# A nanobody against a DICT domain-containing protein

The starting nanobody sits with its CDR2 across the strands of its target, a DICT domain-containing protein from Actinomycetota. CDR1 and CDR3 meet a helical surface, and framework residues cradle a loop.

Target sequence, possibly a single domain: MRQASKSLLLEVSRHLERQAMSSTSSAVVLATFQNPRHLTPATVDRYSSLAAQAAFVGALGADMPAEPATGVRGATLEQGDPVLGEWDVAVIGPHFAGALVSRDLGDDGPDHDRRFSYVLTHDRTLAVQVACALMARV

Starting nanobody: EVQLVESGGGQVETGGSLRLSCQASGSISNFYSVAWFRQRPGKEREFVATIRINLNSETYGSSVKGRFTISRDNAKSTVYLQMNSLKPEDTAVYYCYAEKGAKRSWGQGTQVTVSS

The predicted pose of the binder on its target:
Amino acid sequence: MRQASKSLLLEVSRHLERQAMSSTSSAVVLATFQNPRHLTPATVDRYSSLAAQAAFVGALGADMPAEPATGVRGATLEQGDPVLGEWDVAVIGPHFAGALVSRDLGDDGPDHDRRFSYVLTHDRTLAVQVACALMARV
Amino acid sequence: EVQLVESGGGQVETGGSLRLSCQASGSISNFYSVAWFRQRPGKEREFVATIRINLNSETYGSSVKGRFTISRDNAKSTVYLQMNSLKPEDTAVYYCYAEKGAKRSWGQGTQVTVSS
């Protein structure tokens, strides 16, 4: 299992999101958030923009509102769900597939230097598995 | 229908080790994940560990991180939980859980008792 800083994974997640913005309106975007406080106004704006371009945008997390951003389908993860507390992003489109699956290691370092264990894949079969698992929770 | 059978539970002293097994009724190679949960006396069921079969991704609950290791053997359709440095608070019924497509399946549980 690889490890990376939060700052690197932010760039990775934004790279995945940008693929949905640059494709046709047939992309599916699914993301999990560790908790509701990560839905900052900037994130809400970014996800509303994704929803305007993609065929579907889902956001999952603890205490997730039904529509956390305009056009975004929210889904609450139940206590005890193994996905709860993860930072996952799956993007599936006609010409691109990718997924990030990550979890905070719980260190006390500065926020941008906090470390995560992660898997990143561009294998369509694996990315679709991630997307299907997240969609089953929506 | 996926059937899951846990085994390997028992009684052990503080500091000891146990290995739990979860055997699936069919191949696990197309499962998304297999996980362990536990229910301590008087408590809600809580997450212990998960393995994502094809991503080779393992995650752990904070109370067991560093002491427990999840692993699998695809040829035997089995997932293991190696539990080291056991504490009395690890006493619980341990349940296997699996995701295959949209299906979510639970085992019947196996008791682990850690004595002082």

All structures and binding outcomes here are predictions from a computational model, not measurements. Numbering runs sequentially along each chain, without an antibody scheme. All swaps are in the binder, and each trial builds on the current lead, the best design so far.

## CDR2 and the flanking loops

The binder's Arg52, in CDR2, forms a salt bridge with target Glu86 and rests against Val101. True or false: would R52K favor binding?

True, the model says, and it becomes the current lead. Lys52 keeps the salt bridge, while binder Leu55 reaches target Val101 and binder Thr59 hydrogen-bonds to target Arg103. The slimmer cation may let its neighbors settle closer.

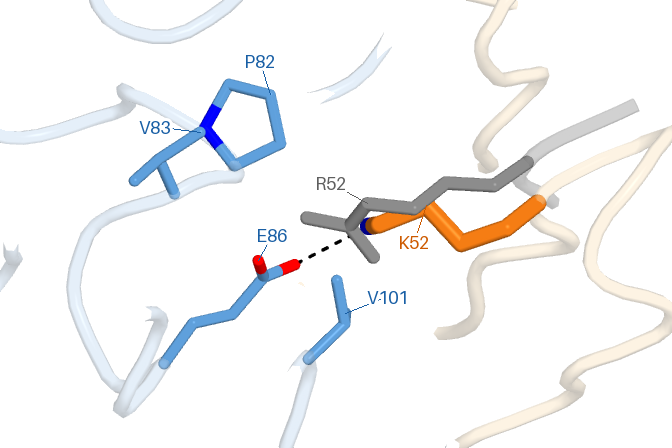
R52K beside target Glu86 and Val101, with the old side chain gray, the new one orange and target residues blue. In every panel, a dashed line is a polar contact in that particular model; the text counts only contacts that most of the models share.

In CDR3, Glu99 pairs with target Arg137 and Arg104 with target Asp81, though each also lies near a like charge. Would ordering E99W with R104A give me a better binder?

No, a far worse one is predicted. Trp99 leans on Arg137, and Ala104 makes no lasting contact. Losing both salt bridges probably outweighs any relief from repulsion.

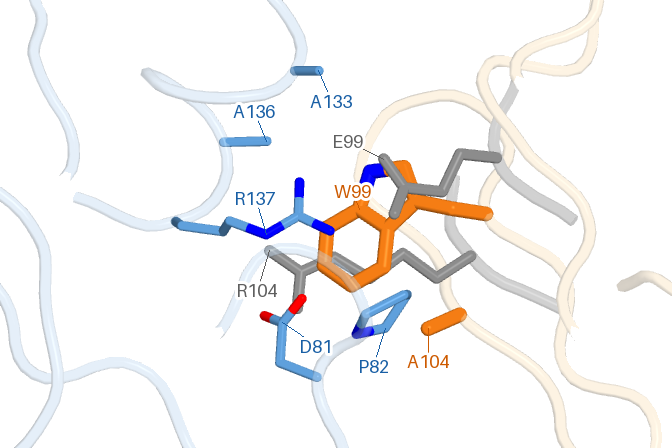
E99W and R104A with target Asp81 and Arg137.

Tyr32, in CDR1, lies against the target's helical Gln129, Val130 and Ala133, while Lys52 pairs with Glu86. Does Y32M with K52R disrupt association?

Yes, severely in the prediction, which finds no reliable placement for the binder. Arginine at 52 is compatible with the starting pose, so suspicion falls mainly on the lost aromatic ring.

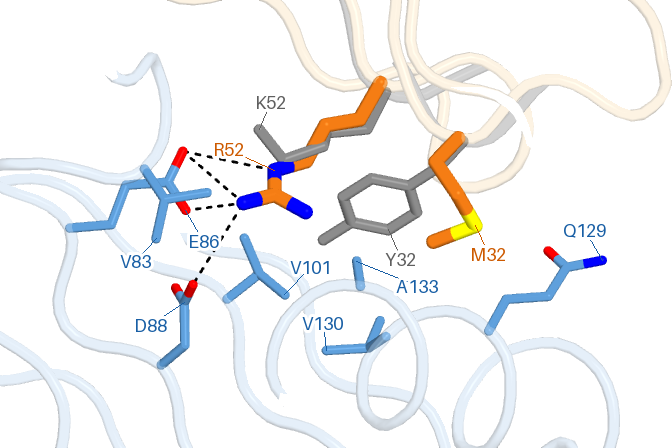
Y32M and K52R with target Glu86, Gln129, Val130 and Ala133.

## CDR2 between the strands and the helix

The binder's Ser57 only grazes target Val119, and its Glu58 grazes target Met1. True or false: would S57F with E58P favor binding?

True, as computed, and both swaps join the current lead. Phe57 spreads over the target's Val101, Ser102, Ser117, Tyr118 and Val119, whereas Pro58 merely brushes Met1 and Ser117. Covering this partly hydrophobic strand surface is the likely benefit, though the swaps are not separated.

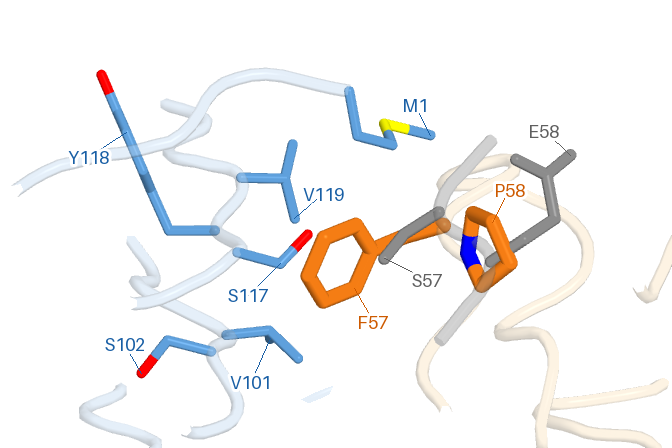
S57F and E58P with target Met1, Val101 and Ser117 to Val119.

Asn54, in CDR2, nestles against target Gln129 and hydrogen-bonds to it; Lys100, in CDR3, has no regular partner. Would ordering N54G with K100R give me a better binder?

No, the model expects a much worse one. The pose shifts, Gly54's backbone bonds to target Arg137, and Arg100 finds no partner. Binder Tyr32, Phe37 and Phe47 each lose a contact, suggesting that Asn54 helps position the whole nanobody.

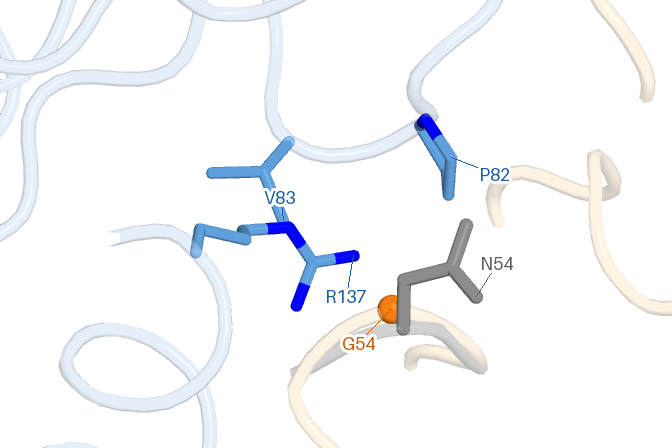
N54G near target Pro82, Val83 and Arg137, with the old binder laid onto the new pose.

In the current lead, Asn54 bonds to target Gln129 and Phe57 covers the strands. Does N54I with F57S disrupt association?

Yes, predicted association suffers greatly. Ile54 touches Gln129 but its side chain cannot hydrogen-bond, and Ser57 only skims target Met1 and Val119. Either loss could be responsible.

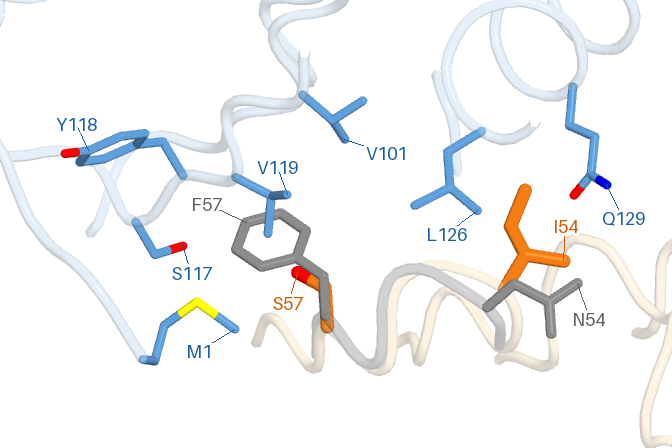
N54I and F57S with target Met1, Val119 and Gln129.

Thr50, in CDR2, lightly touches target Pro82, Glu86 and Arg103, while Phe57 lies on the strands. True or false: would T50R with F57L favor binding?

False; the pair is predicted to disfavor it strongly. Arg50 bonds to Pro82's backbone and pairs with Glu86, but sits near the positive Arg103. Leu57 reaches only target Met1 and Val119. Repulsion and thinner coverage may outweigh the new bonds.

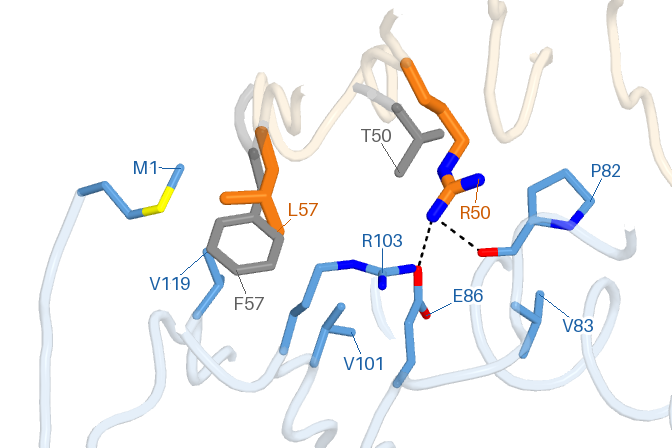
T50R and F57L with target Pro82, Glu86, Arg103 and Val119.

## CDR1 and the strand-facing side of CDR2

The binder's Tyr32 spans target Gln129, Val130 and Ala133, and its Asn56 has no consistent contact. Would ordering Y32D with N56E give me a better binder?

No, a worse one by the calculation. Asp32 retains only Ala133, and Glu56 just grazes target Met1. A short, charged side chain seems a poor cover for this largely nonpolar helical patch.

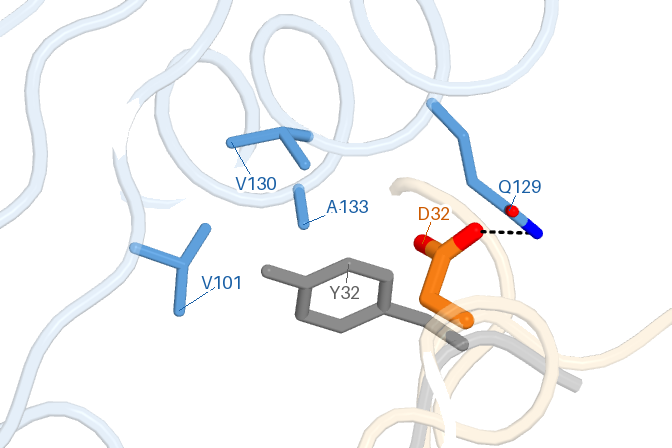
Y32D with target Gln129, Val130 and Ala133.

Lys52 pairs with target Glu86 and touches Val101, which Phe57 also covers. Does K52I with F57V disrupt association?

Yes, heavily, according to the model. Ile52 cannot form the salt bridge. Val57 touches target Met1, Val101, Arg103 and Val119 but misses Ser102, Ser117 and Tyr118. Both changes plausibly contribute.

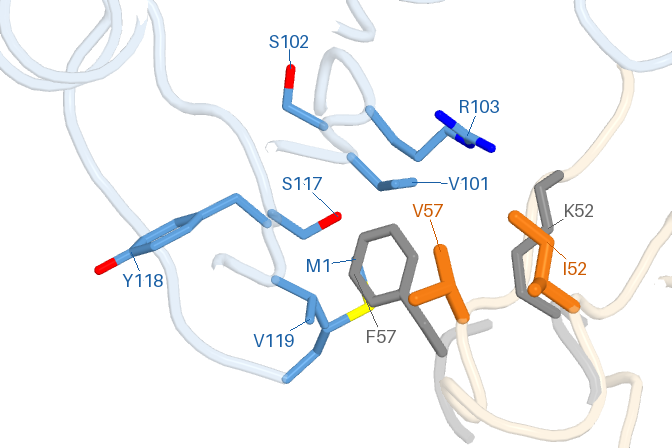
K52I and F57V with target Val101, Arg103 and Val119.

Phe31, in CDR1, makes no sustained contact with the target. True or false: would F31L favor binding?

False; predicted binding is essentially unaffected, and Phe31 stays. Leu31 also stands clear of the target, which probably explains the tolerance, although some contacts change elsewhere.

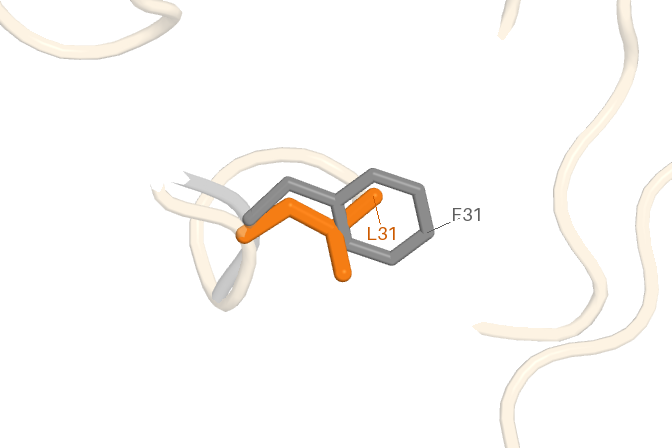
F31L, with no target residue near enough to draw.

The binder's Thr59 touches and hydrogen-bonds to target Arg103, beside the strand patch under Phe57. Would ordering F57S with T59I give me a better binder?

No, the prediction is for a worse one. Ser57 keeps only Val119, and Ile59 touches Arg103 without the hydrogen bond. The missing ring and missing hydroxyl may both matter.

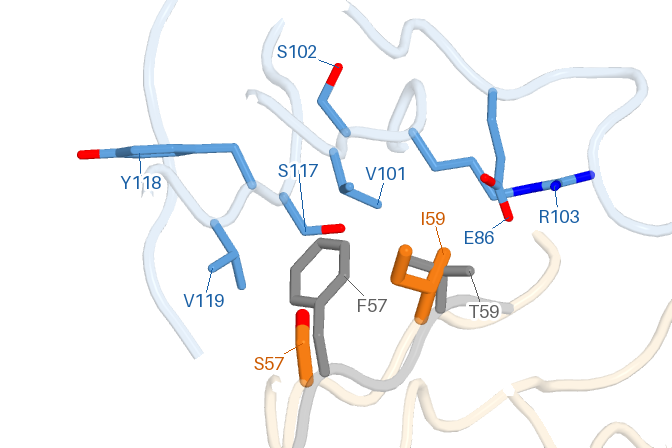
F57S and T59I with target Arg103 and Val119.

## The contacts of CDR2 and CDR3

Phe57 covers the target's strands, and Arg104 pairs with target Asp81 while lying near Arg137. Does F57N with R104S disrupt association?

Yes, the computed loss is large. Asn57 holds only target Val119, and Ser104 has no stable contact. A small polar residue probably leaves the strands too exposed, though the lost salt bridge could contribute.

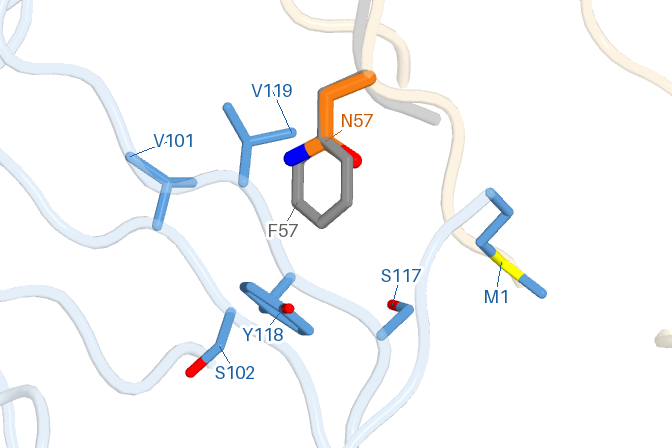
F57N with target Val101 and Ser117 to Val119.

Asn54 supplies the hydrogen bond to target Gln129. True or false: would N54G alone favor binding?

False; it strongly disfavors binding in the model. The binder adopts a different pose, with Gly54's backbone again bonded to target Arg137. This swap therefore suffices for a large loss without K100R, probably by removing an anchor and loosening the loop.

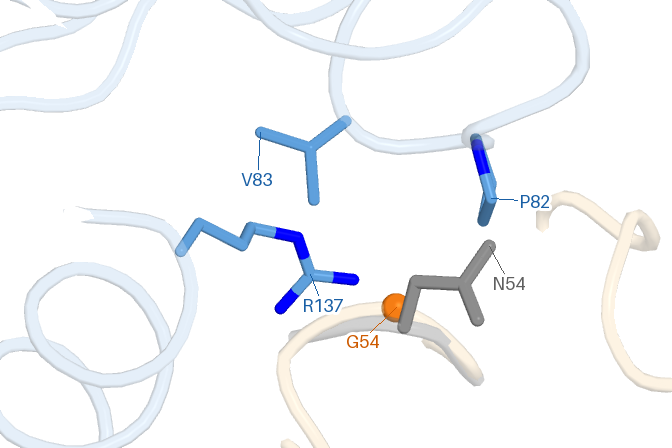
N54G near target Pro82, Val83 and Arg137, with the old binder overlaid on the new pose.

Phe57 rests on the strands, and Thr59 bonds to target Arg103. Would ordering F57V with T59Y give me a better binder?

No, a far worse one is expected, and no trustworthy pose emerges. With no dependable contacts to inspect, the cause stays uncertain, but moving the ring from 57 to 59 appears to be no substitute.

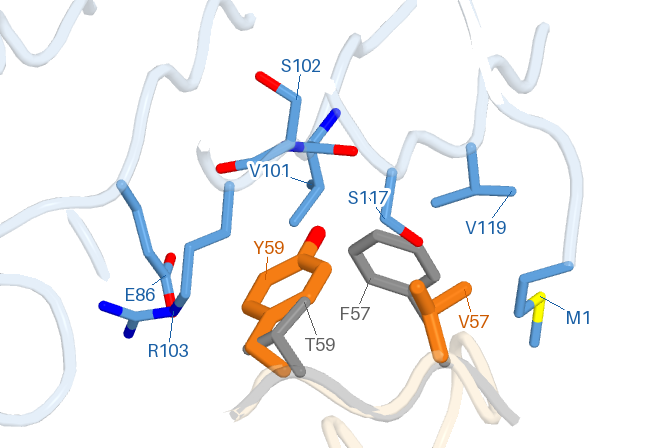
F57V and T59Y near target Arg103 and Val119, with the variant laid onto the earlier design's pose.

The binder's Phe31 stays off the target, and its Pro58 brushes target Met1 and Ser117. Does F31L with P58A disrupt association?

No, modelled association is about the same, and neither swap is kept. Leu31 remains unengaged, and Ala58 grazes Met1. Proline seems dispensable, which supports Phe57 as the likelier source of the earlier gain.

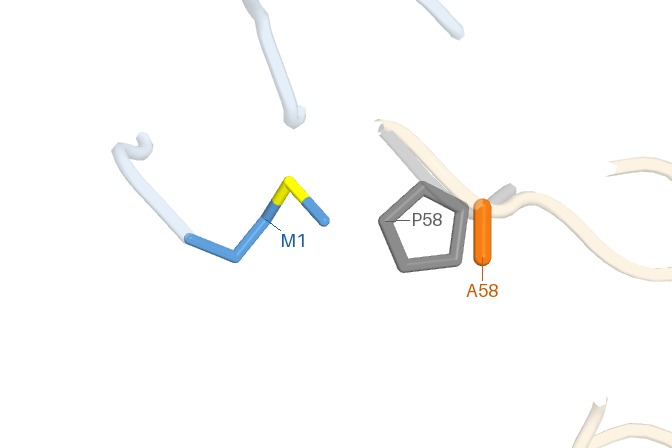
P58A beside target Met1.

Phe57 covers target Val101, Ser102 and Ser117 to Val119, while Arg104 sits between target Asp81 and Arg137. True or false: would F57Y with R104H favor binding?

True by prediction, and both swaps enter the current lead. Tyr57 keeps that coverage, adds target Met1, and hydrogen-bonds to Ser117 and to the backbones of Arg103, Ser117 and Tyr118. His104 makes no persistent contact, giving up both attraction and repulsion. Tyrosine's added bonds are the likely benefit, although no trial separates the two swaps.

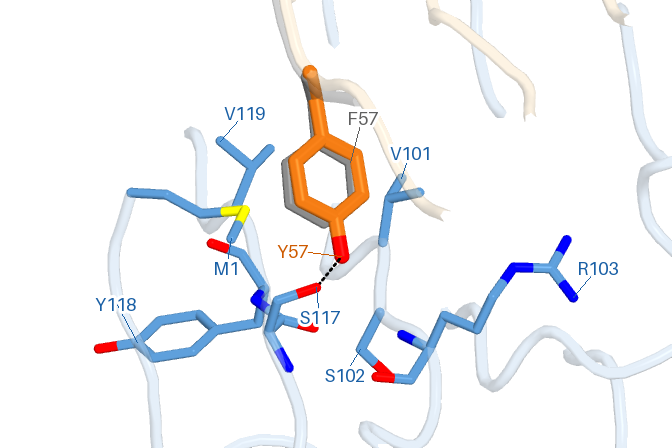
F57Y with target Val101, Arg103 and Ser117 to Val119.

## The whole interface

The best design carries R52K, S57Y, E58P and R104H. It is predicted to bind far better than the start, with a confidently modelled interface.

Final nanobody: EVQLVESGGGQVETGGSLRLSCQASGSISNFYSVAWFRQRPGKEREFVATIKINLNYPTYGSSVKGRFTISRDNAKSTVYLQMNSLKPEDTAVYYCYAEKGAKHSWGQGTQVTVSS

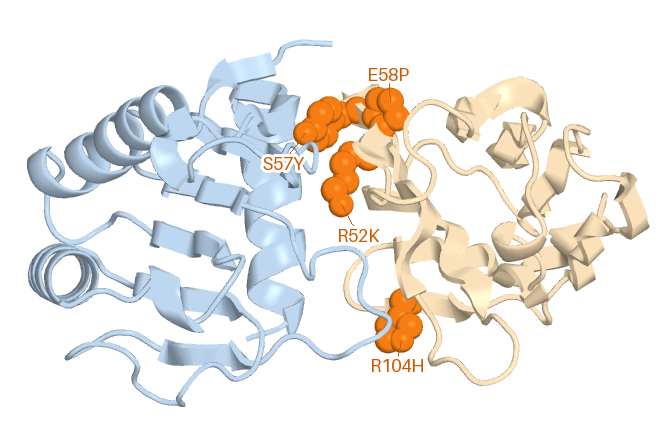
The final complex, with the target pale blue, the binder pale orange and side chains that differ from the start as orange spheres.

What does this target want from a binder? The predictions favor an aromatic ring at binder position 57, preferably tyrosine, to cover the strands and bond to their backbone. They favor Lys52 opposite target Glu86, Asn54 bonded to Gln129, Thr59 bonded to Arg103, and Tyr32 on the helix. The binder's Phe37, Phe47 and Tyr97 surround target Pro82, and its Glu99 pairs with Arg137, though these are not tested individually.

Binder positions 31 and 58 look tolerant, and the salt bridge from 104 appears optional. The clearest thing to avoid is glycine at 54. The predictions also discourage small or aliphatic residues at 57, losing the ring at 32 or the charge at 52, arginine at 50, and removing both CDR3 salt bridges, although that evidence comes from paired swaps.